# Fitting a nanobody to a family I36 peptidase inhibitor

How does a binder grip a surface that is both oily and charged? The site on this target, a protein of peptidase inhibitor family I36, mixes aromatic rings on its strands with leucines on its loops, alongside an arginine and an aspartate. A nanobody has to cover the nonpolar parts without leaving polar groups buried and unpaired.

The target sequence: MRTRNTLAALFGATALVLGLGTTTAPGASAASGCWYSGSHWWCNNRVGAPVYGYKDLARLYPDSSRIVGYMYSNPSWFDFRYDGGLPEEYVGGPHPYRWEWTEADNGQWGWMKDTAISSETNTLPACW

The starting nanobody: QVKLQESGGGLVQPGGSLRLSCASSVPLSRFNIMGWYRQAPGKQRELVAGIASVRPFFYADSVKGRFTISRDDAKNTVFLQMNSLTTEDTAVYYCNAVVWTYGDSDDYWGQGTQVTVSS

Backbone model:
């Protein structure tokens, strides 16, 4: 069972270390990008966001008709982003066809919609 | 030209172990999905274990806890460590790699290596 919240909270707090007795607020903007820590890329995500399945094991294209699990942690880690292509499924938001690959809390791997992630996801590795 | 070559198959007793290797003629970073499939006589080919990018995402229920897929980028090689083998694991094992391209994907397959579990 992976433990996500403790490391992310500590990581956010370490972003405040600035000499001279001043501290910068953690995640000074909601548009701050996903960040790399502890061999994982971390993003802020909606608590309870669904993780969707994929159409087949050979290609893993997102399948918005199937939810395989949920993500109750925030922040959570994501391995890479898929920006759509052929085929593609509309998601919405600033990256209209983007999905993020992750492991849901129940251990199933799948895709979270970009609209469920408040961090800027351009910083995640692209799979394409 | 992408080439995948399996090795490490053979005859092994029940309860034994084997490690399969899949050597790639190109860096593994070229591939989005890598996996090991197997096909037993009279059965359909099935995915046994898979890696999406850098991390395993799938093990067939019949092999969970016994098989481990891994990659070694310096050697351009994907491995399948198979422990606690049973006669049900007898099959030809195939290495597969997938590159996502605009419009769909390109598949690459090795020639297969026979694993036979017999006393």
């Amino acid at each position: 069972m992976r433990t996500r919240n403790t490391l992310a909270a500590l990581f956010g707090a370490t972003a405040l270390v600035l000499g001279l007795g001043t501290t910068t607020a953690p995640g000074a903007s909601a548009a701050s990008g996903c960040w790399y820590s502890g061999s994982h890329w971390w993003c802020n995500n909606r608590v309870g966001a669904p993780v969707y399945g994929y159409k087949d094991l050979a290609r893993l294209y997102p399948d918005s008709s199937r939810i395989v699990g949920y993500m109750y942690s925030n922040p959570s880690w994501f391995d890479f982003r898929y920006d759509g292509g052929l085929p593609e499924e509309y998601v919405g938001g600033p990256h209209p066809y983007r999905w993020e690959w992750t492991e849901a809390d129940n251990g199933q791997w799948g895709w979270m919609k970009d609209t469920a992630i408040s961090s800027e996801t351009n910083t995640l590795p692209a799979c394409w | 030209q992408v080439k995948l070559q399996e090795s490490g198959g053979g005859l092994v007793q029940p309860g034994g172990s084997l490690r399969l290797s899949c050597a790639s003629s190109v860096p593994l970073s070229r591939f989005n999905i890598m996996g090991w499939y197997r096909q037993a006589p009279g059965k359909q080919r099935e995915l046994v274990a898979g890696i999406a990018s850098v991390r395993p995402f799938f093990y067939a229920d019949s092999v969970k806890g016994r098989f481990t897929i891994s990659r070694d980028d310096a050697k351009n090689t994907v491995f399948l460590q198979m422990n606690s083998l049973t006669t049900e694991d007898t099959a030809v094992y195939y290495c597969n790699a997938v590159v996502w391209t605009y419009g769909d994907s390109d598949d690459y397959w090795g020639q297969g290596t026979q694993v036979t579990v017999s006393s």

Residues are numbered sequentially along each chain, not by an antibody scheme. All structures and outcomes here are model predictions, plausible but untested by experiment. Each mutant is built from, and compared with, the best design so far.

## Phe57→Val

Can valine replace the binder's Phe57, a CDR2 ring that rests against the target's Tyr54, Leu60, Trp101 and Trp109?

The mutant underperforms badly in silico, and the model cannot place it reliably on the target. Valine is probably too short to span the surface that the ring covers.

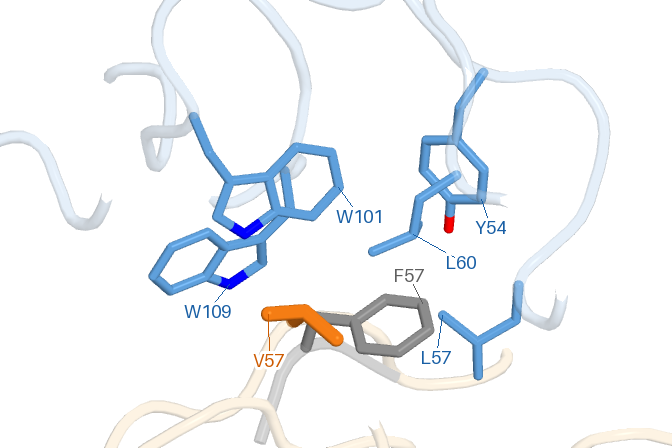
Phe57→Val near Tyr54, Leu60, Trp101 and Trp109, with the old side chain gray, the new one orange and target residues blue. Throughout, dashed lines are the polar contacts of just the one model drawn; the discussion ignores those that don't recur across predictions.

## Val98→Thr

What if Val98 in CDR3, which only grazes the target's Ala58, becomes the similarly shaped but polar threonine?

Predicted affinity decreases. Thr98 grazes Ala58 just as valine does, so the contacts do not explain the loss.

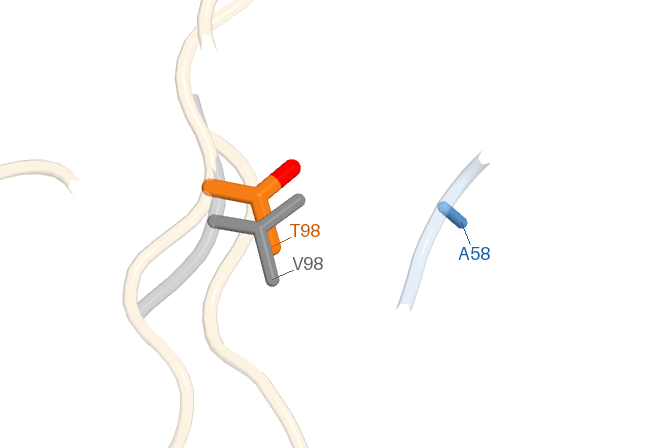
Val98→Thr beside the target's Ala58.

## Phe58→Leu and Gly103→Trp

The binder's Phe58 in CDR2 leans on the target's Leu57, while Gly103 in CDR3 hardly reaches its Leu86. What comes of shrinking the first to leucine and enlarging the second to tryptophan?

This pair is far inferior by the score, with no dependable binding pose. Either the lost ring or the added bulk could be responsible.

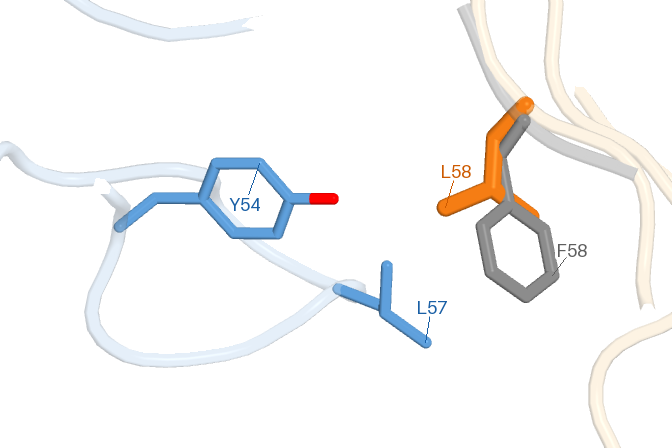
Phe58→Leu near the target's Tyr54 and Leu57, with the mutant laid onto the earlier design's pose.

## Phe57→Met and Tyr102→Val

Can flexible methionine take over from Phe57 in the target's aromatic cluster, while valine replaces CDR3's Tyr102, which lies against the target's Leu86?

Predicted affinity falls sharply, and no trustworthy pose emerges. The result fits a need for a ring at binder position 57, although the mutation at 102 may contribute.

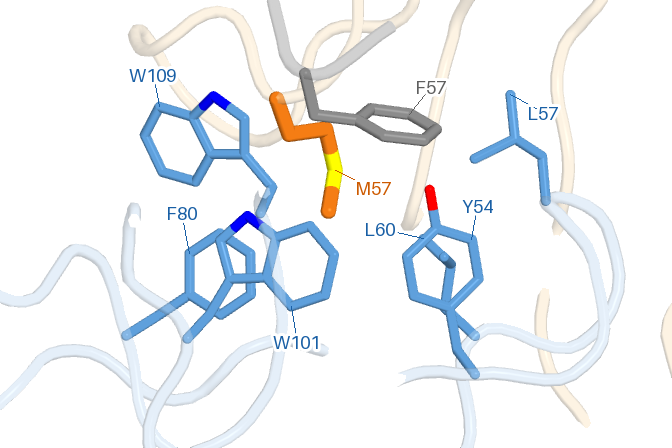
Phe57→Met among the target's Tyr54, Leu60, Trp101 and Trp109.

## Phe58→Leu and Tyr102→Gly

How does the binder fare with leucine for Phe58 and glycine for Tyr102, the rings that meet the target's Leu57 and Leu86 respectively?

It underperforms in silico. Leu58 still touches the target's Leu57, but Gly102 makes no lasting contact. The binder's Val98 settles against Ala58, while its Asn32 loses a hydrogen bond to the backbone of the target's Cys127. Reduced nonpolar coverage is a plausible cause, though the two mutations cannot be separated.

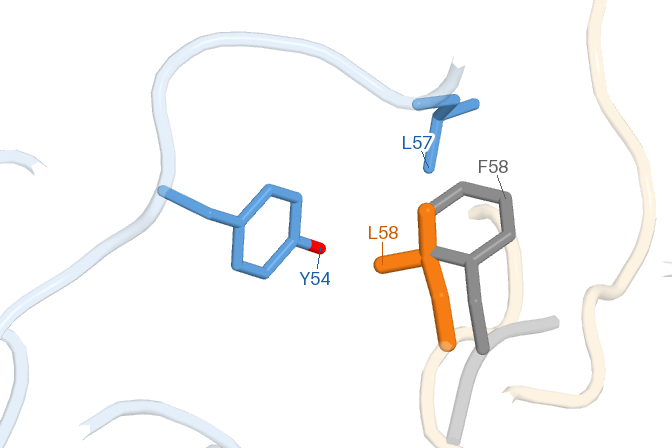
Phe58→Leu beside the target's Tyr54 and Leu57.

## Phe57→Tyr and Gly103→Tyr

What do two tyrosines do, one adding a hydroxyl to Phe57 amid the target's Tyr54, Leu60, Trp101 and Trp109, the other replacing Gly103 at the fringe of its Leu86?

Predicted affinity increases, making this the best design so far. Tyr57 keeps its contacts with Leu60 and both tryptophans, and forms a hydrogen bond to the backbone of the target's Leu57. Tyr103 rests on Leu86. The binder's Asn32 also gains packing against Cys127, while its Trp100 loses packing against Arg59. Tyrosine can supply both a flat face and a hydrogen bond, but either mutation could account for the gain.

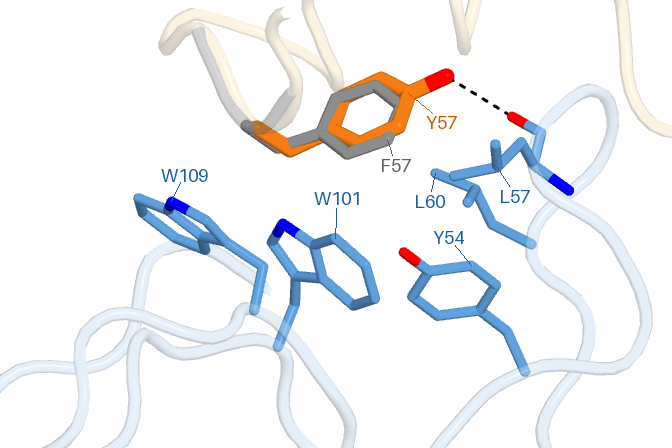
Phe57→Tyr with the target's Tyr54, Leu57, Leu60, Trp101 and Trp109.

## Ile33→Val and Asp104→Asn

Ile33 in CDR1 touches the target's Arg59 and Leu60, and the backbone of Asp104 in CDR3 hydrogen-bonds to its Tyr61. Do conservative swaps to valine and asparagine matter?

The mutant is much inferior by the score. Asn104 preserves the backbone bond, while Val33 reaches Leu60 but no longer Arg59. The shorter side chain may leave a gap, though the pair also removes a negative charge.

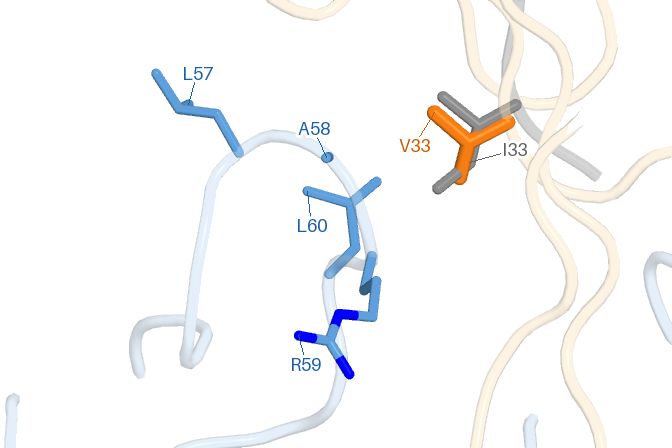
Ile33→Val near the target's Arg59 and Leu60.

## Tyr57→Leu

Could leucine stand in for the binder's Tyr57, which bonds to the backbone of the target's Leu57 and lies against Leu60, Trp101 and Trp109?

Predicted affinity drops steeply, and the model finds no convincing pose. Leucine is hydrophobic but neither flat nor aromatic, so oiliness alone seems insufficient here.

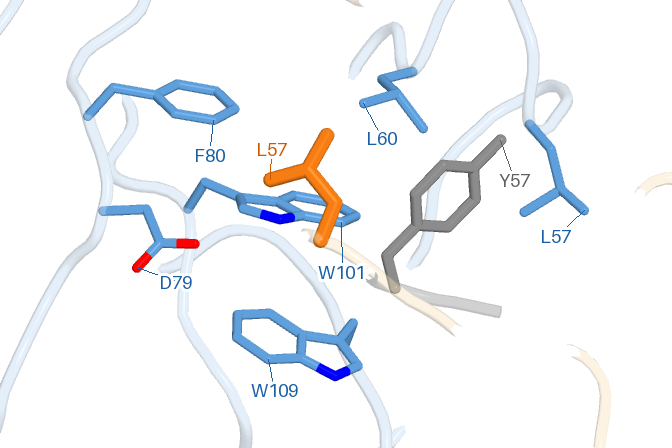
Tyr57→Leu among the target's Leu57, Leu60, Trp101 and Trp109.

## Ala52→Val

Ala52 in CDR2 sets its methyl group against the target's Phe80 and Trp101. What happens with the larger valine?

The mutant outperforms in silico and becomes the best design so far. Val52 keeps both contacts and also reaches Leu60, probably filling spare nonpolar space. Its neighbors adjust: the binder's Tyr57 trades packing on Trp109 for packing on the target's Leu57, and its Arg55 gives up hydrogen bonds to His40 and the Ser39 backbone.

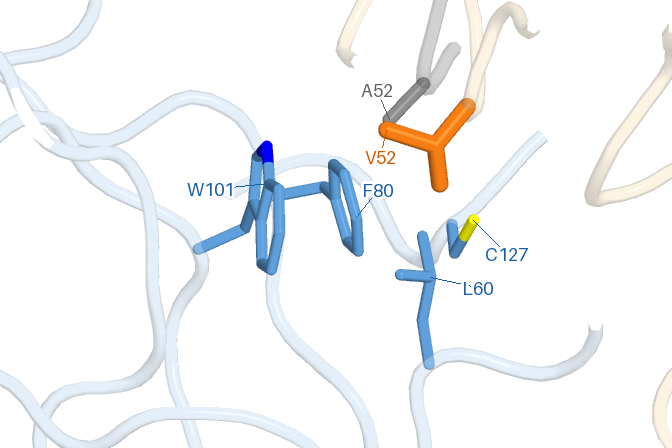
Ala52→Val beside the target's Leu60, Phe80 and Trp101.

## Asp107→Trp

What if a large ring replaces Asp107 in CDR3, which forms a salt bridge with the target's Arg59?

Predicted affinity decreases greatly. Trp107 lies against the target's Leu57 and Ala58, and the pose shifts. The binder's Arg55 and Tyr57 pick up contacts, but its Ile33 and Trp100 lose their links to Arg59. The new packing apparently cannot repay the lost charge pair and the disruption around that arginine.

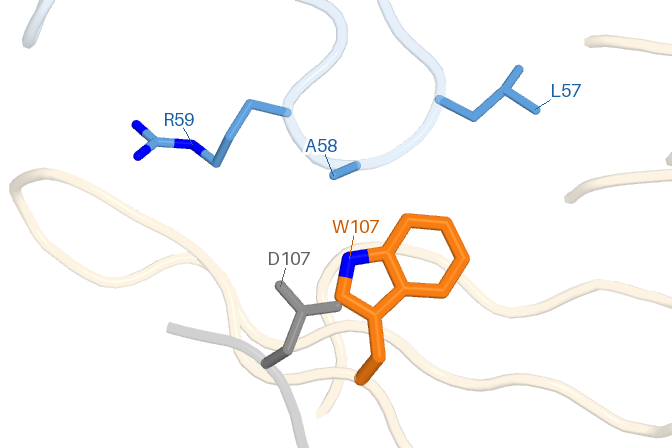
Asp107→Trp near the target's Leu57, Ala58 and Arg59.

## Ser53→Gly

Ser53 in CDR2 sits against the target's Phe80. How does glycine, with no side chain, compare?

Predicted affinity is essentially unchanged, and serine stays. Gly53 only brushes Phe80, suggesting that this small contact contributes little.

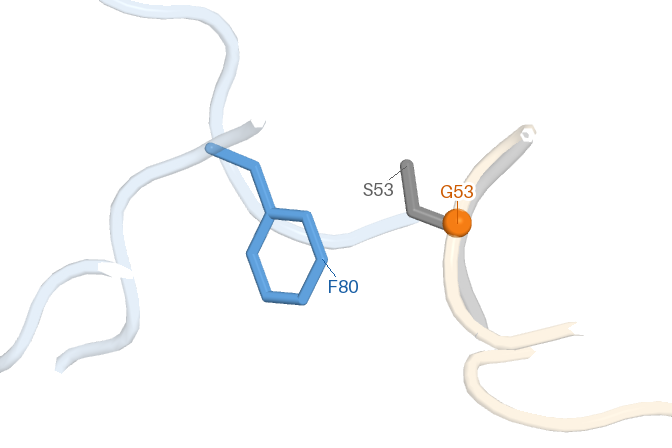
Ser53→Gly beside the target's Phe80, with the old binder laid onto the new pose.

## Asn32→Ser and Tyr57→Ile

Asn32 in CDR1 touches the target's Cys127, while the binder's Tyr57 meets the target's Leu57 and Leu60 and bonds to the former's backbone. Can serine and isoleucine take their places?

The pair underperforms severely in silico, leaving the pose uncertain. Ser32 may share the blame, but the result matches every other mutant lacking a ring at position 57.

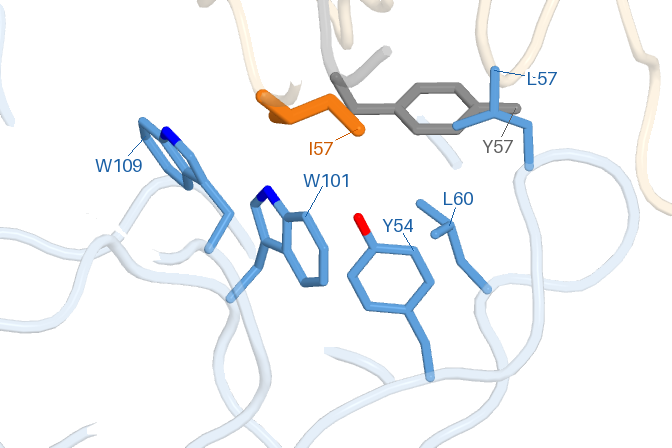
Tyr57→Ile among the target's Leu57, Leu60, Trp101 and Trp109.

## Tyr102→Trp and Asp104→Ala

The binder's Tyr102 now rests on the target's Gly85, and Asp104 still bonds through its backbone to Tyr61. What do tryptophan and alanine change?

The mutant is about level by the score and is not kept. Both contacts persist, which makes sense because a backbone bond needs no particular side chain. The apparent tolerance for losing this charge points toward Ile33→Val as the earlier pair's problem, without proving it.

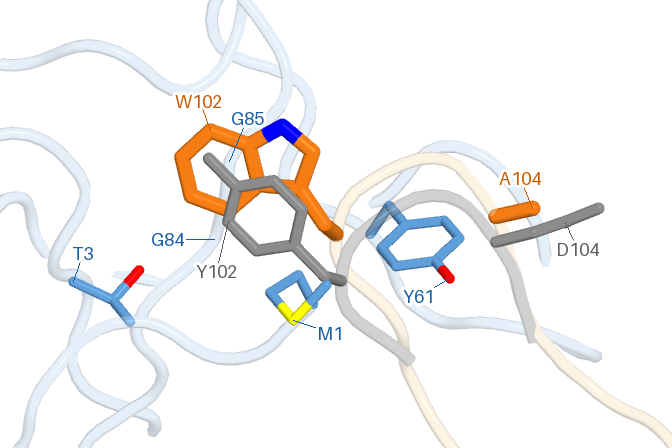
Tyr102→Trp and Asp104→Ala near the target's Tyr61, Gly84 and Gly85.

## Tyr103→Gly

At this stage the binder's Tyr103 only skims the target's Leu86. What follows from restoring the original glycine?

The two designs perform about equally in silico, so Tyr103 remains. Gly103 skims Leu86 too. The ring seems dispensable in this setting, which suggests that Tyr57 supplied most of the benefit when the tyrosines arrived together.

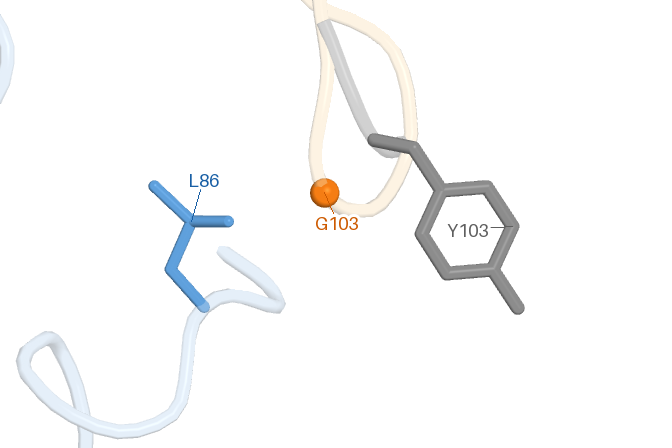
Tyr103→Gly beside the target's Leu86.

## Val54→Arg

Val54 in CDR2 touches Trp128, the last residue of the target sequence. How does a long, positively charged arginine fare there?

It is superior by the score, and the mutant is now the best design so far. Arg54 keeps the Trp128 contact, and the binder's neighboring Ser53 gains one with Cys127. Arginine can lay its chain and charged tip along an indole ring, so a cation–π interaction is a possible explanation.

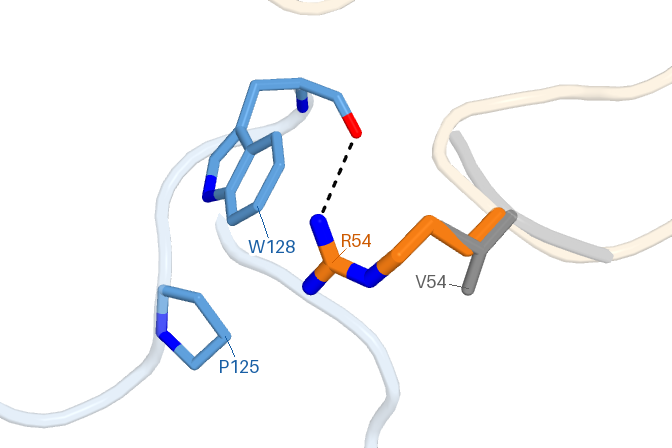
Val54→Arg near the target's Pro125 and Trp128.

## Ser53→Thr and Trp100→Met

The binder's Ser53 now touches the target's Phe80 and Cys127 and bonds to the Trp128 backbone. Trp100 in CDR3 bonds to the Arg59 backbone and nestles among Tyr61, Phe80, Tyr82, Trp111 and Cys127. Can threonine and methionine fill these roles?

Predicted affinity decreases sharply. Thr53 retains only Phe80, Met100 retains only Tyr61, and the pose moves. The binder's Ser105 gains packing on Arg59, but its Ser29 leaves Trp128 and Asp104 loses the bond to Tyr61. Removing the broad indole is the likelier cause, although threonine is not tested alone.

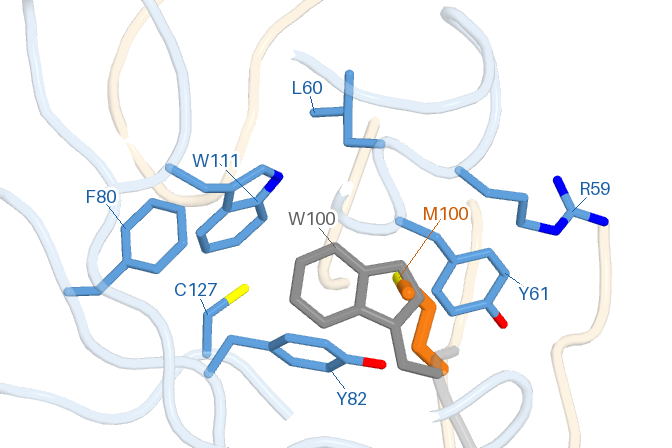
Trp100→Met among the target's Arg59, Tyr61, Phe80, Tyr82, Trp111 and Cys127.

## The resulting design

The best design overall carries Ala52→Val, Val54→Arg, Phe57→Tyr and Gly103→Tyr. It far outperforms the starting nanobody in silico, and its interface is modelled with confidence.

Its sequence: QVKLQESGGGLVQPGGSLRLSCASSVPLSRFNIMGWYRQAPGKQRELVAGIVSRRPYFYADSVKGRFTISRDDAKNTVFLQMNSLTTEDTAVYYCNAVVWTYYDSDDYWGQGTQVTVSS

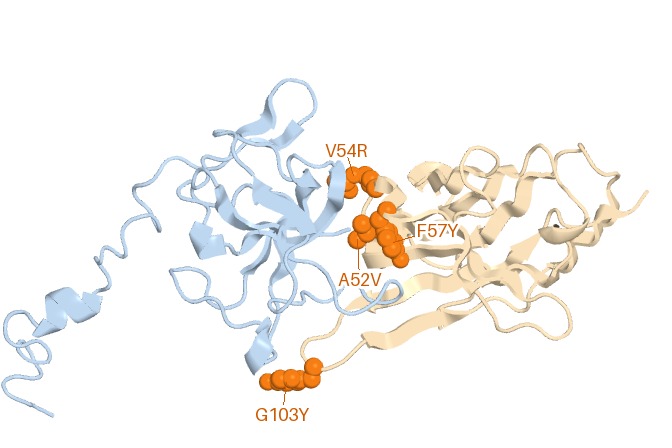
The final complex, with the target pale blue, the binder pale orange and side chains that differ from the start as orange spheres.

## What this target wants from a binder

The predictions favor an aromatic ring at binder position 57, preferably tyrosine, which covers the target's Leu57 and Leu60 and adds a backbone hydrogen bond. They favor valine over alanine at 52, against the target's Leu60, Phe80 and Trp101, and arginine over valine at 54, beside its Trp128.

In the model, the binder's Trp100 is the other central ring, spanning the target's aromatic cluster around Phe80. Charges pair up as well: binder Asp107 with target Arg59, and binder Arg55 with target Asp79, though Arg55 is never varied. Val98 fares better than threonine. Ile33 and Phe58 also look worth keeping, with the caveat that they, like Trp100, change only in paired mutations.

Binder positions 103 and 104 appear more forgiving, and 102 seems to accept another large ring. What the predictions discourage is replacing the rings at 57 or 100 with aliphatic side chains, and trading the salt bridge at 107 for hydrophobic bulk.